Researcher: The target is an Immunity protein 35 domain-containing protein from Burkholderiales: MDFSKARRIAEAWVDIVTESNSELDRDLTITKPYGWMFCWNSKKFLADRTVEENALVGNVPIFIDRVNGELLCVGPFGLAGPRGVHWFAEYEASIPPARLLMTPEQPHWES

The starting antibody Fv, numbered sequentially along each chain, is: VH: EVQLVQSGAEVKKPGSSVKVSCKASGGTFNNKGISWVRQAPGQGLEWMGAIIGIFGYINYAQKFQGRVTITADESTSTAYMELSSLRSEDTAVYYCARLLYFFSLMGYWGQGTLVTVSS VL: NFMLTQPHSVSESPGKTVTISCTRSSGDIGDDYVQWYQQRPGSAPTTVIYEDTKRRSGVPDRFSGSIDSSSNSASLTISGLKTEDEADYYCQSVDGDDEIYIFGGGTKLTVL

This is the structural model for those sequences.
Amino acid sequence: MDFSKARRIAEAWVDIVTESNSELDRDLTITKPYGWMFCWNSKKFLADRTVEENALVGNVPIFIDRVNGELLCVGPFGLAGPRGVHWFAEYEASIPPARLLMTPEQPHWES
Amino acid sequence: EVQLVQSGAEVKKPGSSVKVSCKASGGTFNNKGISWVRQAPGQGLEWMGAIIGIFGYINYAQKFQGRVTITADESTSTAYMELSSLRSEDTAVYYCARLLYFFSLMGYWGQGTLVTVSS
Amino acid sequence: NFMLTQPHSVSESPGKTVTISCTRSSGDIGDDYVQWYQQRPGSAPTTVIYEDTKRRSGVPDRFSGSIDSSSNSASLTISGLKTEDEADYYCQSVDGDDEIYIFGGGTKLTVL
Repeated sequence: MDFSKARRIAEAWVDIVTESNSELDRDLTITKPYGWMFCWNSKKFLADRTVEENALVGNVPIFIDRVNGELLCVGPFGLAGPRGVHWFAEYEASIPPARLLMTPEQPHWES
Repeated sequence: EVQLVQSGAEVKKPGSSVKVSCKASGGTFNNKGISWVRQAPGQGLEWMGAIIGIFGYINYAQKFQGRVTITADESTSTAYMELSSLRSEDTAVYYCARLLYFFSLMGYWGQGTLVTVSS
Repeated sequence: NFMLTQPHSVSESPGKTVTISCTRSSGDIGDDYVQWYQQRPGSAPTTVIYEDTKRRSGVPDRFSGSIDSSSNSASLTISGLKTEDEADYYCQSVDGDDEIYIFGGGTKLTVL
């Protein structure tokens, strides 16, 4: 699975779950050799981050594994630290080590 | 503007239960994170538990597991914390707090509810 | 589960600089974000610093947060101390493995 397909899945998921009120927060995307973690928030908050009332709470990030195509909702504490150290450590322990050696694909938002 | 308004002070007897409400106004309540924190007189802040997100994820501090129940009613934008089998050491101010930024920050706090447990 | 240890009290004169420490008992301080709250008597806490170093909107830039991996601690630094800074200060983090919130014991800041 390439980034373009993962992006379409994440955008569709967020659109459906939030009835088109939210979109991906592109700058918060985390790239790993084995997939991508997508963050999202309300369209109103992303248009004006100074209005904190518009920020969602409970908007758990979604991870898409590029090898098996799974979509996983990251638990509410999975990104409580810098770059999701805890969630990724647990996930990486659960997958074949060969996935950690793959060449990561950086996000392409213009394609 | 986000505001959290809590129910009023209560005086309870040992062995009884208390249920504190926390009504949110302003912003969006759906997909909310609400945390509950207490503070005994002259003491520090103590986390009790939280209800988080679109899936209603709930976690409790081990100390309160089995005595605390956290619920939310999205139709009224109100969260509840119920503490059972009250003891005198449960005398405290009970705060609700709205979580922000990947659930690590308690960004908005209610005014607090004093619960006094006395024999 | 880890603990966050703060000094019980600190004091300093107006115009000076104070640093309040928050030491983590186990695991790496850098693995989980640290927040700092200010609480004045009779009031609910308010946010000063979140995500280790970020100031909440409306907080003066004389407040700063930092992380020190060598001492496994976070610090809140207040420069140009004012009498209105007299309050209790709490650090808070999340144990991402056990999915719980952890507060430090609190520090009473006195401005003499």

Modeller: All structures and binding changes here are computational predictions, unconfirmed by measurement.

Researcher: Does heavy-chain N31S with light-chain Y101L make a weaker or stronger partner for the target?

Modeller: Neither, by prediction, so the starting design remains the baseline. In CDR-H1, Asn31 only grazes target Val57, while Tyr101 in CDR-L3 rests against target Phe77. Neither replacement keeps a steady contact, which suggests those contacts are dispensable here.

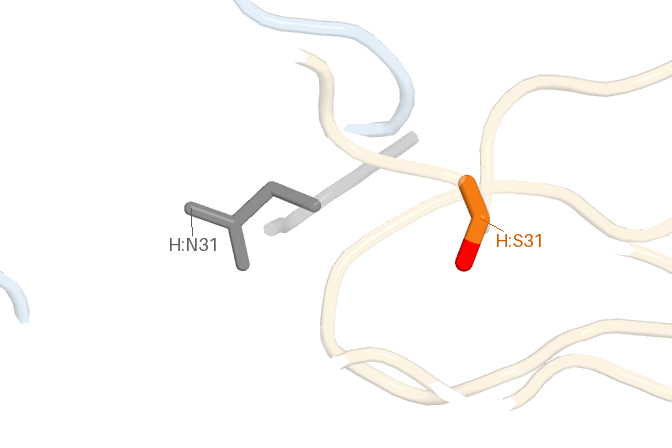
Heavy-chain N31S, with the old binder overlaid on the new pose, shows the old side chain gray and the new orange; target residues, blue elsewhere, are too distant to draw. Dashes in these pictures mark polar contacts in a single prediction; the text goes by what most predictions agree on, which may be fewer bonds.

Researcher: Would light-chain D32Y leave binding unaffected?

Modeller: No, predicted binding rises greatly, and this becomes the baseline. Asp32 in CDR-L1 touches and hydrogen-bonds to target His86. Tyrosine gives up that bond but lies against both His86 and target Ala80, and heavy-chain Ser104 now reaches Ala80 too. A broad ring probably covers this patch better than a small charged group.

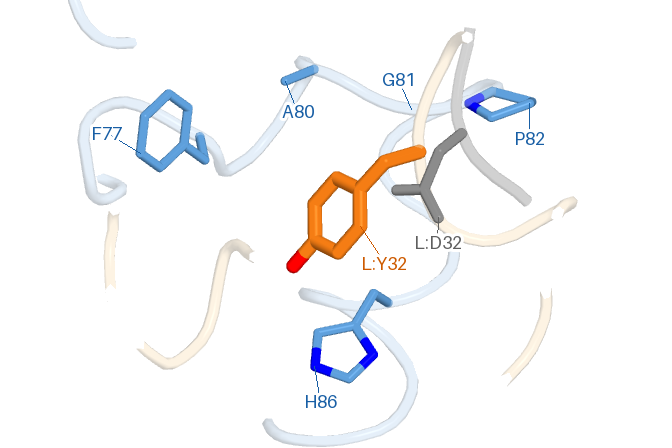
Light-chain D32Y is shown with target Phe77, Ala80, Gly81, Pro82 and His86.

Researcher: Does light-chain G96W bring stronger binding than the baseline?

Modeller: No, modelled binding weakens sharply. Gly96 in CDR-L3 hardly meets target Phe77, whereas tryptophan presses on target Phe77, Gly78, His86 and Trp87. However, heavy-chain Phe102, Phe103 and Ser104 lose their respective contacts with target Pro61, Phe77 and Ala80. The added bulk seems to unseat CDR-H3, so glycine stays.

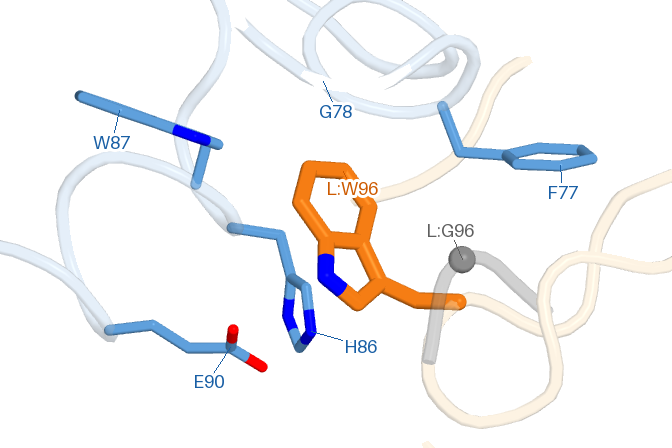
Light-chain G96W is shown with target Phe77, Gly78, His86, Trp87 and Glu90.

Researcher: Is light-chain Y32S better, worse or a tie?

Modeller: Worse, as computed, so Tyr32 stays. Where the ring covers target Ala80 and His86, serine only brushes Ala80 and neighbouring Gly81. It retains a hydroxyl but apparently lacks the reach and surface this position needs.

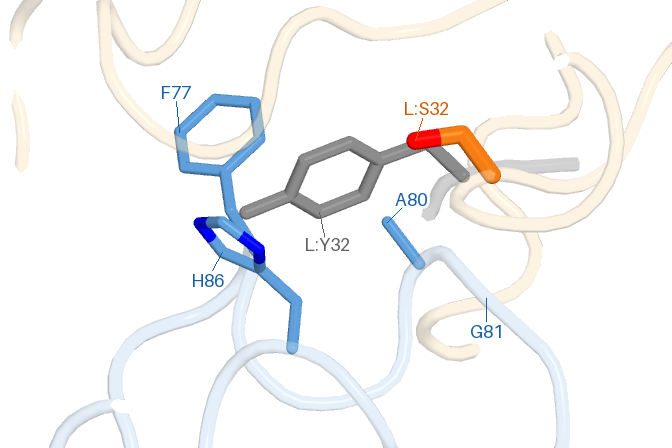
Light-chain Y32S is shown with target Phe77, Ala80, Gly81 and His86.

Researcher: Does heavy-chain L99N strengthen the hold on the target?

Modeller: No, predicted binding stays roughly where it is, and leucine is kept. Either side chain at this CDR-H3 position only skims target Val57, which may be why a polar amide can stand in for a hydrophobic group.

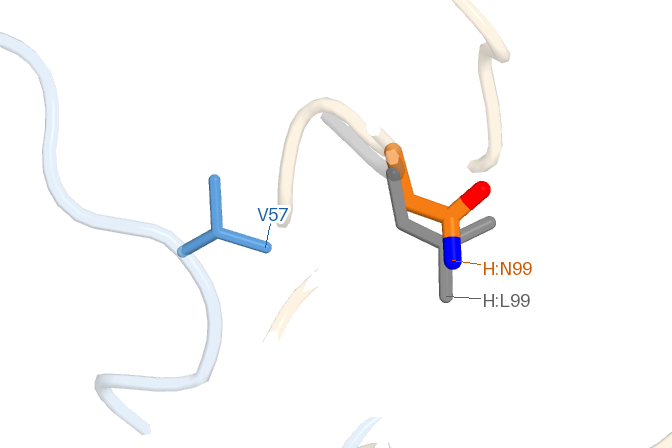
Heavy-chain L99N is shown beside target Val57.

Researcher: Is light-chain G96F an improvement over the baseline?

Modeller: No, it is a predicted step backward and is dropped. Unlike glycine, phenylalanine lies against target Phe77, Gly78, His86, Trp87 and Glu90. Yet heavy-chain Phe102 again loses target Pro61, and heavy-chain Phe103 loses target Phe77. Both aromatic replacements appear to gain their contacts at the expense of CDR-H3.

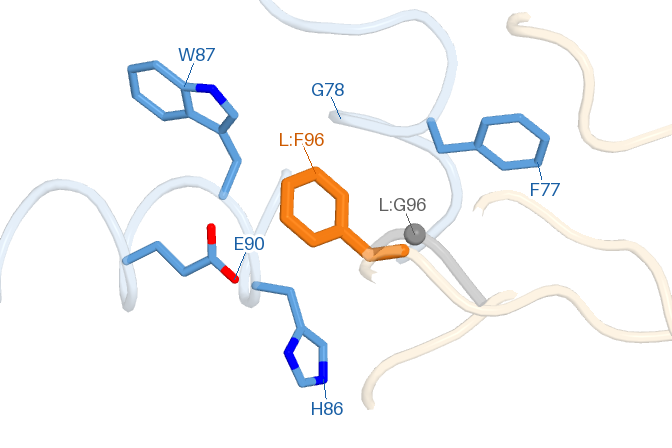
Light-chain G96F is shown with target Phe77, Gly78, His86, Trp87 and Glu90.

Researcher: Does heavy-chain I54D with light-chain Y32N make a weaker or stronger partner?

Modeller: Much weaker, the prediction says, so neither is kept. Ile54 in CDR-H2 nestles against target Trp13, Trp40, Gly58 and Val60, with a backbone hydrogen bond to Gly58. Aspartate retains only a faint touch on Gly58, and light-chain Asn32 loses the ring's packing against target Ala80 and His86. Putting charge beside a hydrophobic patch and removing the ring could both hurt, but their shares cannot be separated.

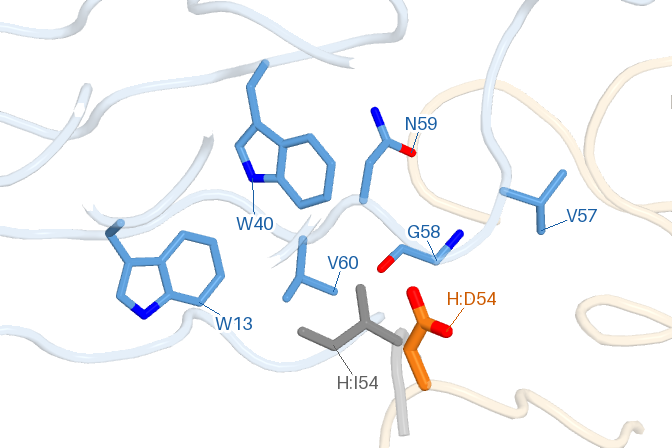
Heavy-chain I54D is shown with target Trp13, Trp40, Val57, Gly58, Asn59 and Val60.

Researcher: Would heavy-chain G53R leave binding unaffected?

Modeller: No, binding is expected to drop, so glycine stays. Gly53 in CDR-H2 lightly touches target Gly58, Val60 and Pro76, while arginine finds no stable partner. Heavy-chain Leu100 and Tyr108 also stop packing against target Glu52. A long, charged side chain may fit poorly here and shift the antibody.

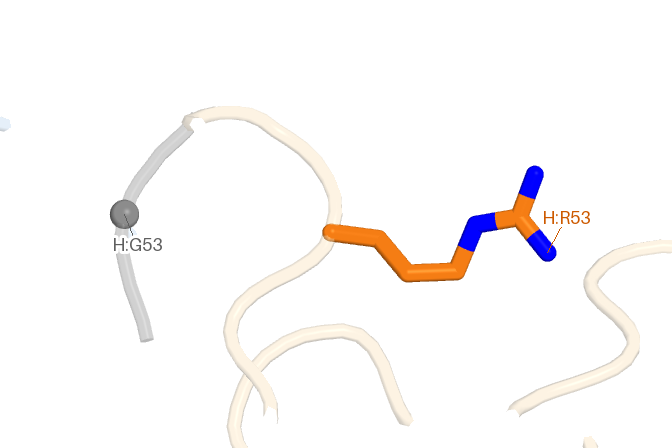
Heavy-chain G53R is shown with the old binder overlaid on the new pose and no target residue near enough to draw.

Researcher: Does heavy-chain I54H with light-chain Y32F bring stronger binding?

Modeller: Yes, stronger binding is predicted, and both enter the baseline. Heavy-chain His54 keeps the backbone bond to target Gly58 but trades isoleucine's packing partners for target Val17. Light-chain Phe32 still covers target Ala80 and His86, so the tyrosine hydroxyl looks unnecessary. Because the replacements come together, neither can take the credit alone.

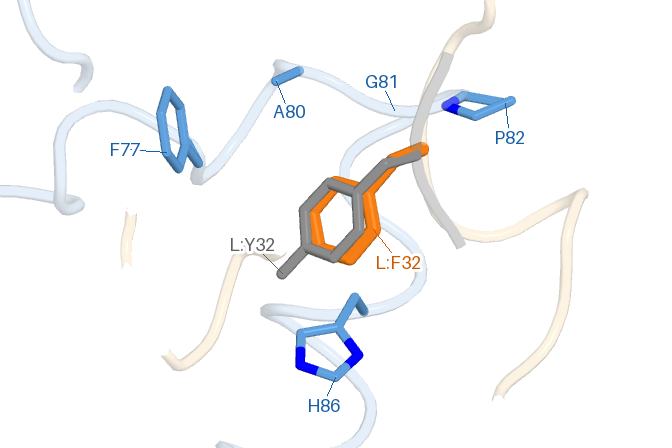
Light-chain Y32F is shown with target Phe77, Ala80, Gly81, Pro82 and His86.

Researcher: Is heavy-chain F103M with light-chain Y101F better, worse or a tie?

Modeller: A computed tie, leaving the baseline unchanged. In CDR-H3, methionine keeps phenylalanine's contacts with target Pro76 and Phe77, though not Gly58. Light-chain residue 101 meets target Phe77 with or without its hydroxyl. Nonpolar coverage seems to matter more here than the exact side chain.

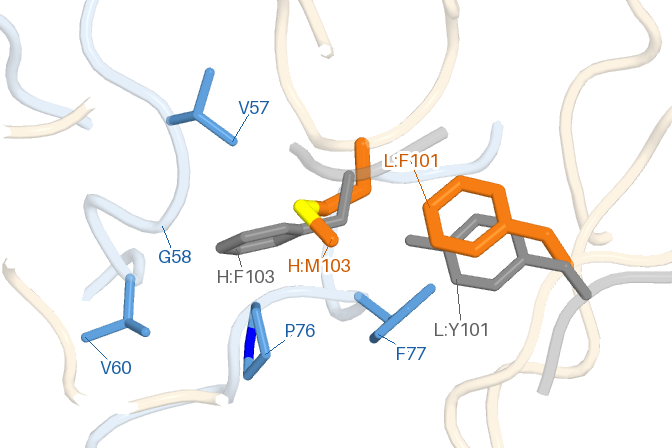
Heavy-chain F103M and light-chain Y101F are shown with target Val57, Gly58, Val60, Pro76 and Phe77.

Researcher: Do light-chain G30W and R56G together strengthen the hold?

Modeller: No, modelled binding gets far weaker, and both are discarded. In CDR-L1, Trp30 merely grazes target Pro82 and Val85, as glycine does. In CDR-L2, removing Arg56 eliminates a salt bridge to target Glu52. That lost charge pair is the likelier cause, although no design isolates it.

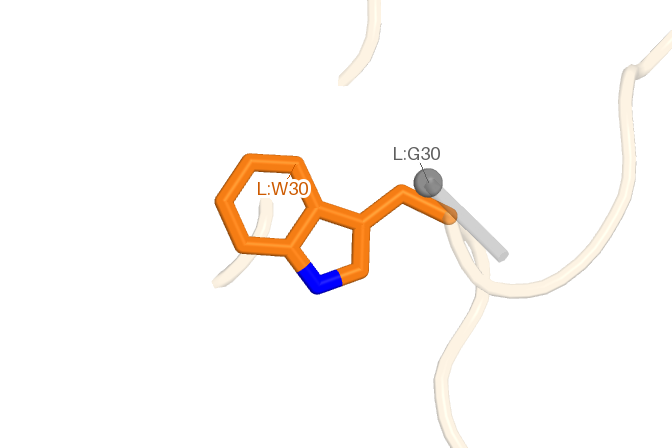
Light-chain G30W is shown with no target residue near enough to draw.

Researcher: Is heavy-chain S104P an improvement?

Modeller: No, it is predicted to be on par, so serine stays. Proline loses this CDR-H3 position's contact with target Ala80, while heavy-chain Phe55 and Tyr57 pick up target Val60 and Pro76, respectively. Gains and losses may offset each other.

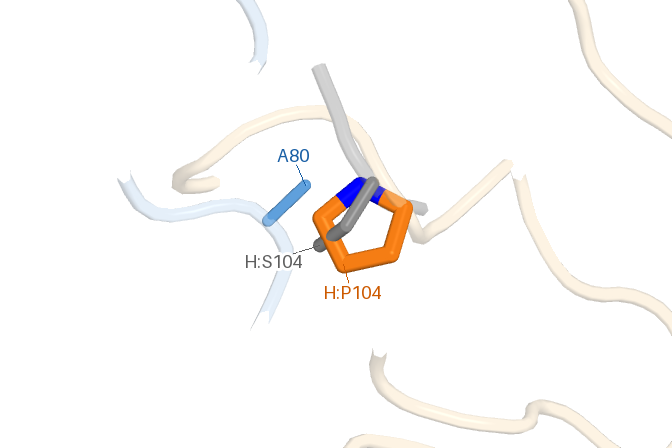
Heavy-chain S104P is shown beside target Ala80.

Researcher: Does light-chain I100V make a weaker or stronger partner?

Modeller: Apparently neither, as modelled, and isoleucine is retained. Both residues sit in CDR-L3 at the fringe of target Phe77, so trimming one carbon probably removes little useful surface.

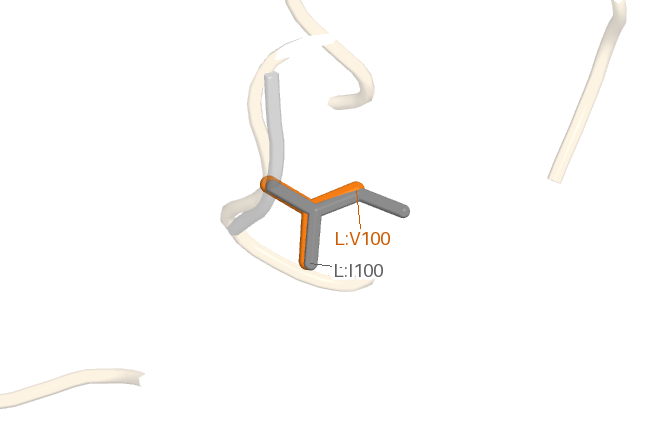
Light-chain I100V is shown with no target residue within drawing range.

Researcher: Would light-chain Y33F leave binding unaffected?

Modeller: Yes, essentially unaffected in the prediction, so the baseline stands. Both CDR-L1 residues lie along target Ala80, Gly81 and Pro82. Their hydrogen bond to Ala80 runs between backbones, so it needs no side-chain hydroxyl.

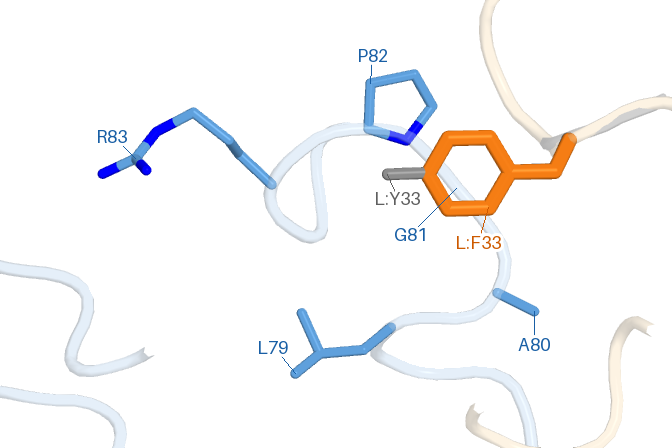
Light-chain Y33F is shown with target Leu79, Ala80, Gly81, Pro82 and Arg83.

Researcher: Do heavy-chain L99M and F103L bring stronger binding?

Modeller: No, computed binding about matches the baseline, and neither is adopted. Met99, like leucine, scarcely reaches target Val57. Leu103 keeps target Pro76 and Phe77 covered and exchanges Gly58 for Val57, again suggesting that this position can do without a ring.

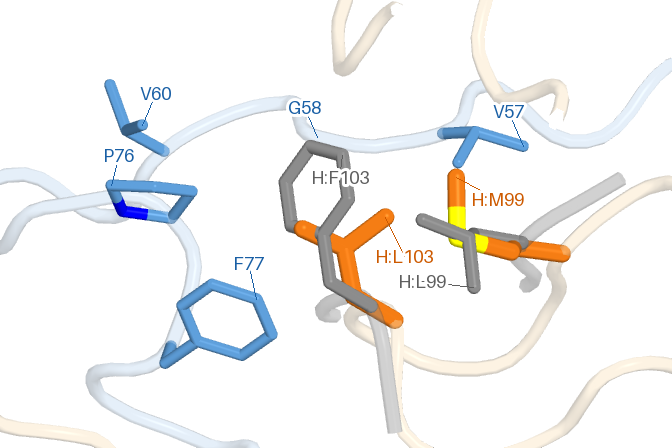
Heavy-chain F103L and L99M are shown with target Val57, Gly58, Val60, Pro76 and Phe77.

Researcher: Which design is best overall?

Modeller: The one carrying heavy-chain I54H and light-chain D32F relative to the start. It is predicted to bind far better than the starting design, with a confidently modelled interface.

Its sequence is: VH: EVQLVQSGAEVKKPGSSVKVSCKASGGTFNNKGISWVRQAPGQGLEWMGAIIGHFGYINYAQKFQGRVTITADESTSTAYMELSSLRSEDTAVYYCARLLYFFSLMGYWGQGTLVTVSS VL: NFMLTQPHSVSESPGKTVTISCTRSSGDIGDFYVQWYQQRPGSAPTTVIYEDTKRRSGVPDRFSGSIDSSSNSASLTISGLKTEDEADYYCQSVDGDDEIYIFGGGTKLTVL

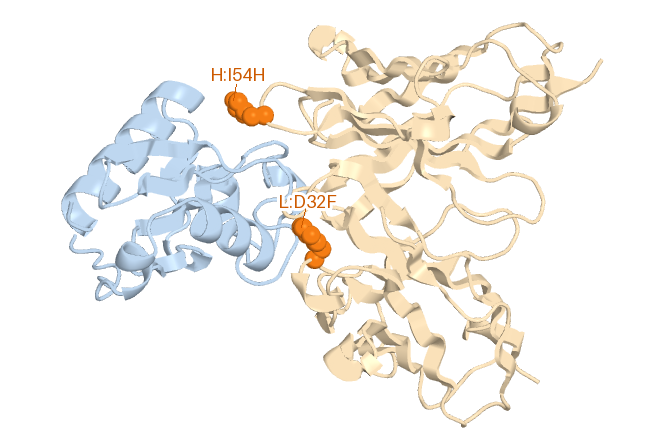
The final complex shows the target pale blue and the binder pale orange, with side chains that differ from the start as orange spheres.

Researcher: What does this target want from a binder?

Modeller: The predictions most clearly favor an aromatic ring at light-chain 32, over target Ala80 and His86. Beside it, either tyrosine or phenylalanine at light-chain 33 can line the target loop from Ala80 to Pro82. They also favor keeping light-chain Arg56 paired with target Glu52, which takes hydrogen bonds from heavy-chain Tyr101 and Tyr108.

On the heavy chain, Phe102 sits against target Leu28, Cys39, Pro61 and Leu79, though no replacement tests it. Heavy-chain 103 accepts phenylalanine, methionine or leucine as hydrophobic cover for target Pro76 and Phe77. Histidine at heavy-chain 54, bonded through its backbone to target Gly58, is favored in combination with light-chain Phe32.

The predictions disfavor small polar residues at light-chain 32 and possibly negative charge at heavy-chain 54. They also favor glycine over arginine at heavy-chain 53 and over large aromatics at light-chain 96, where extra bulk appears to disturb the packing that CDR-H3 already provides.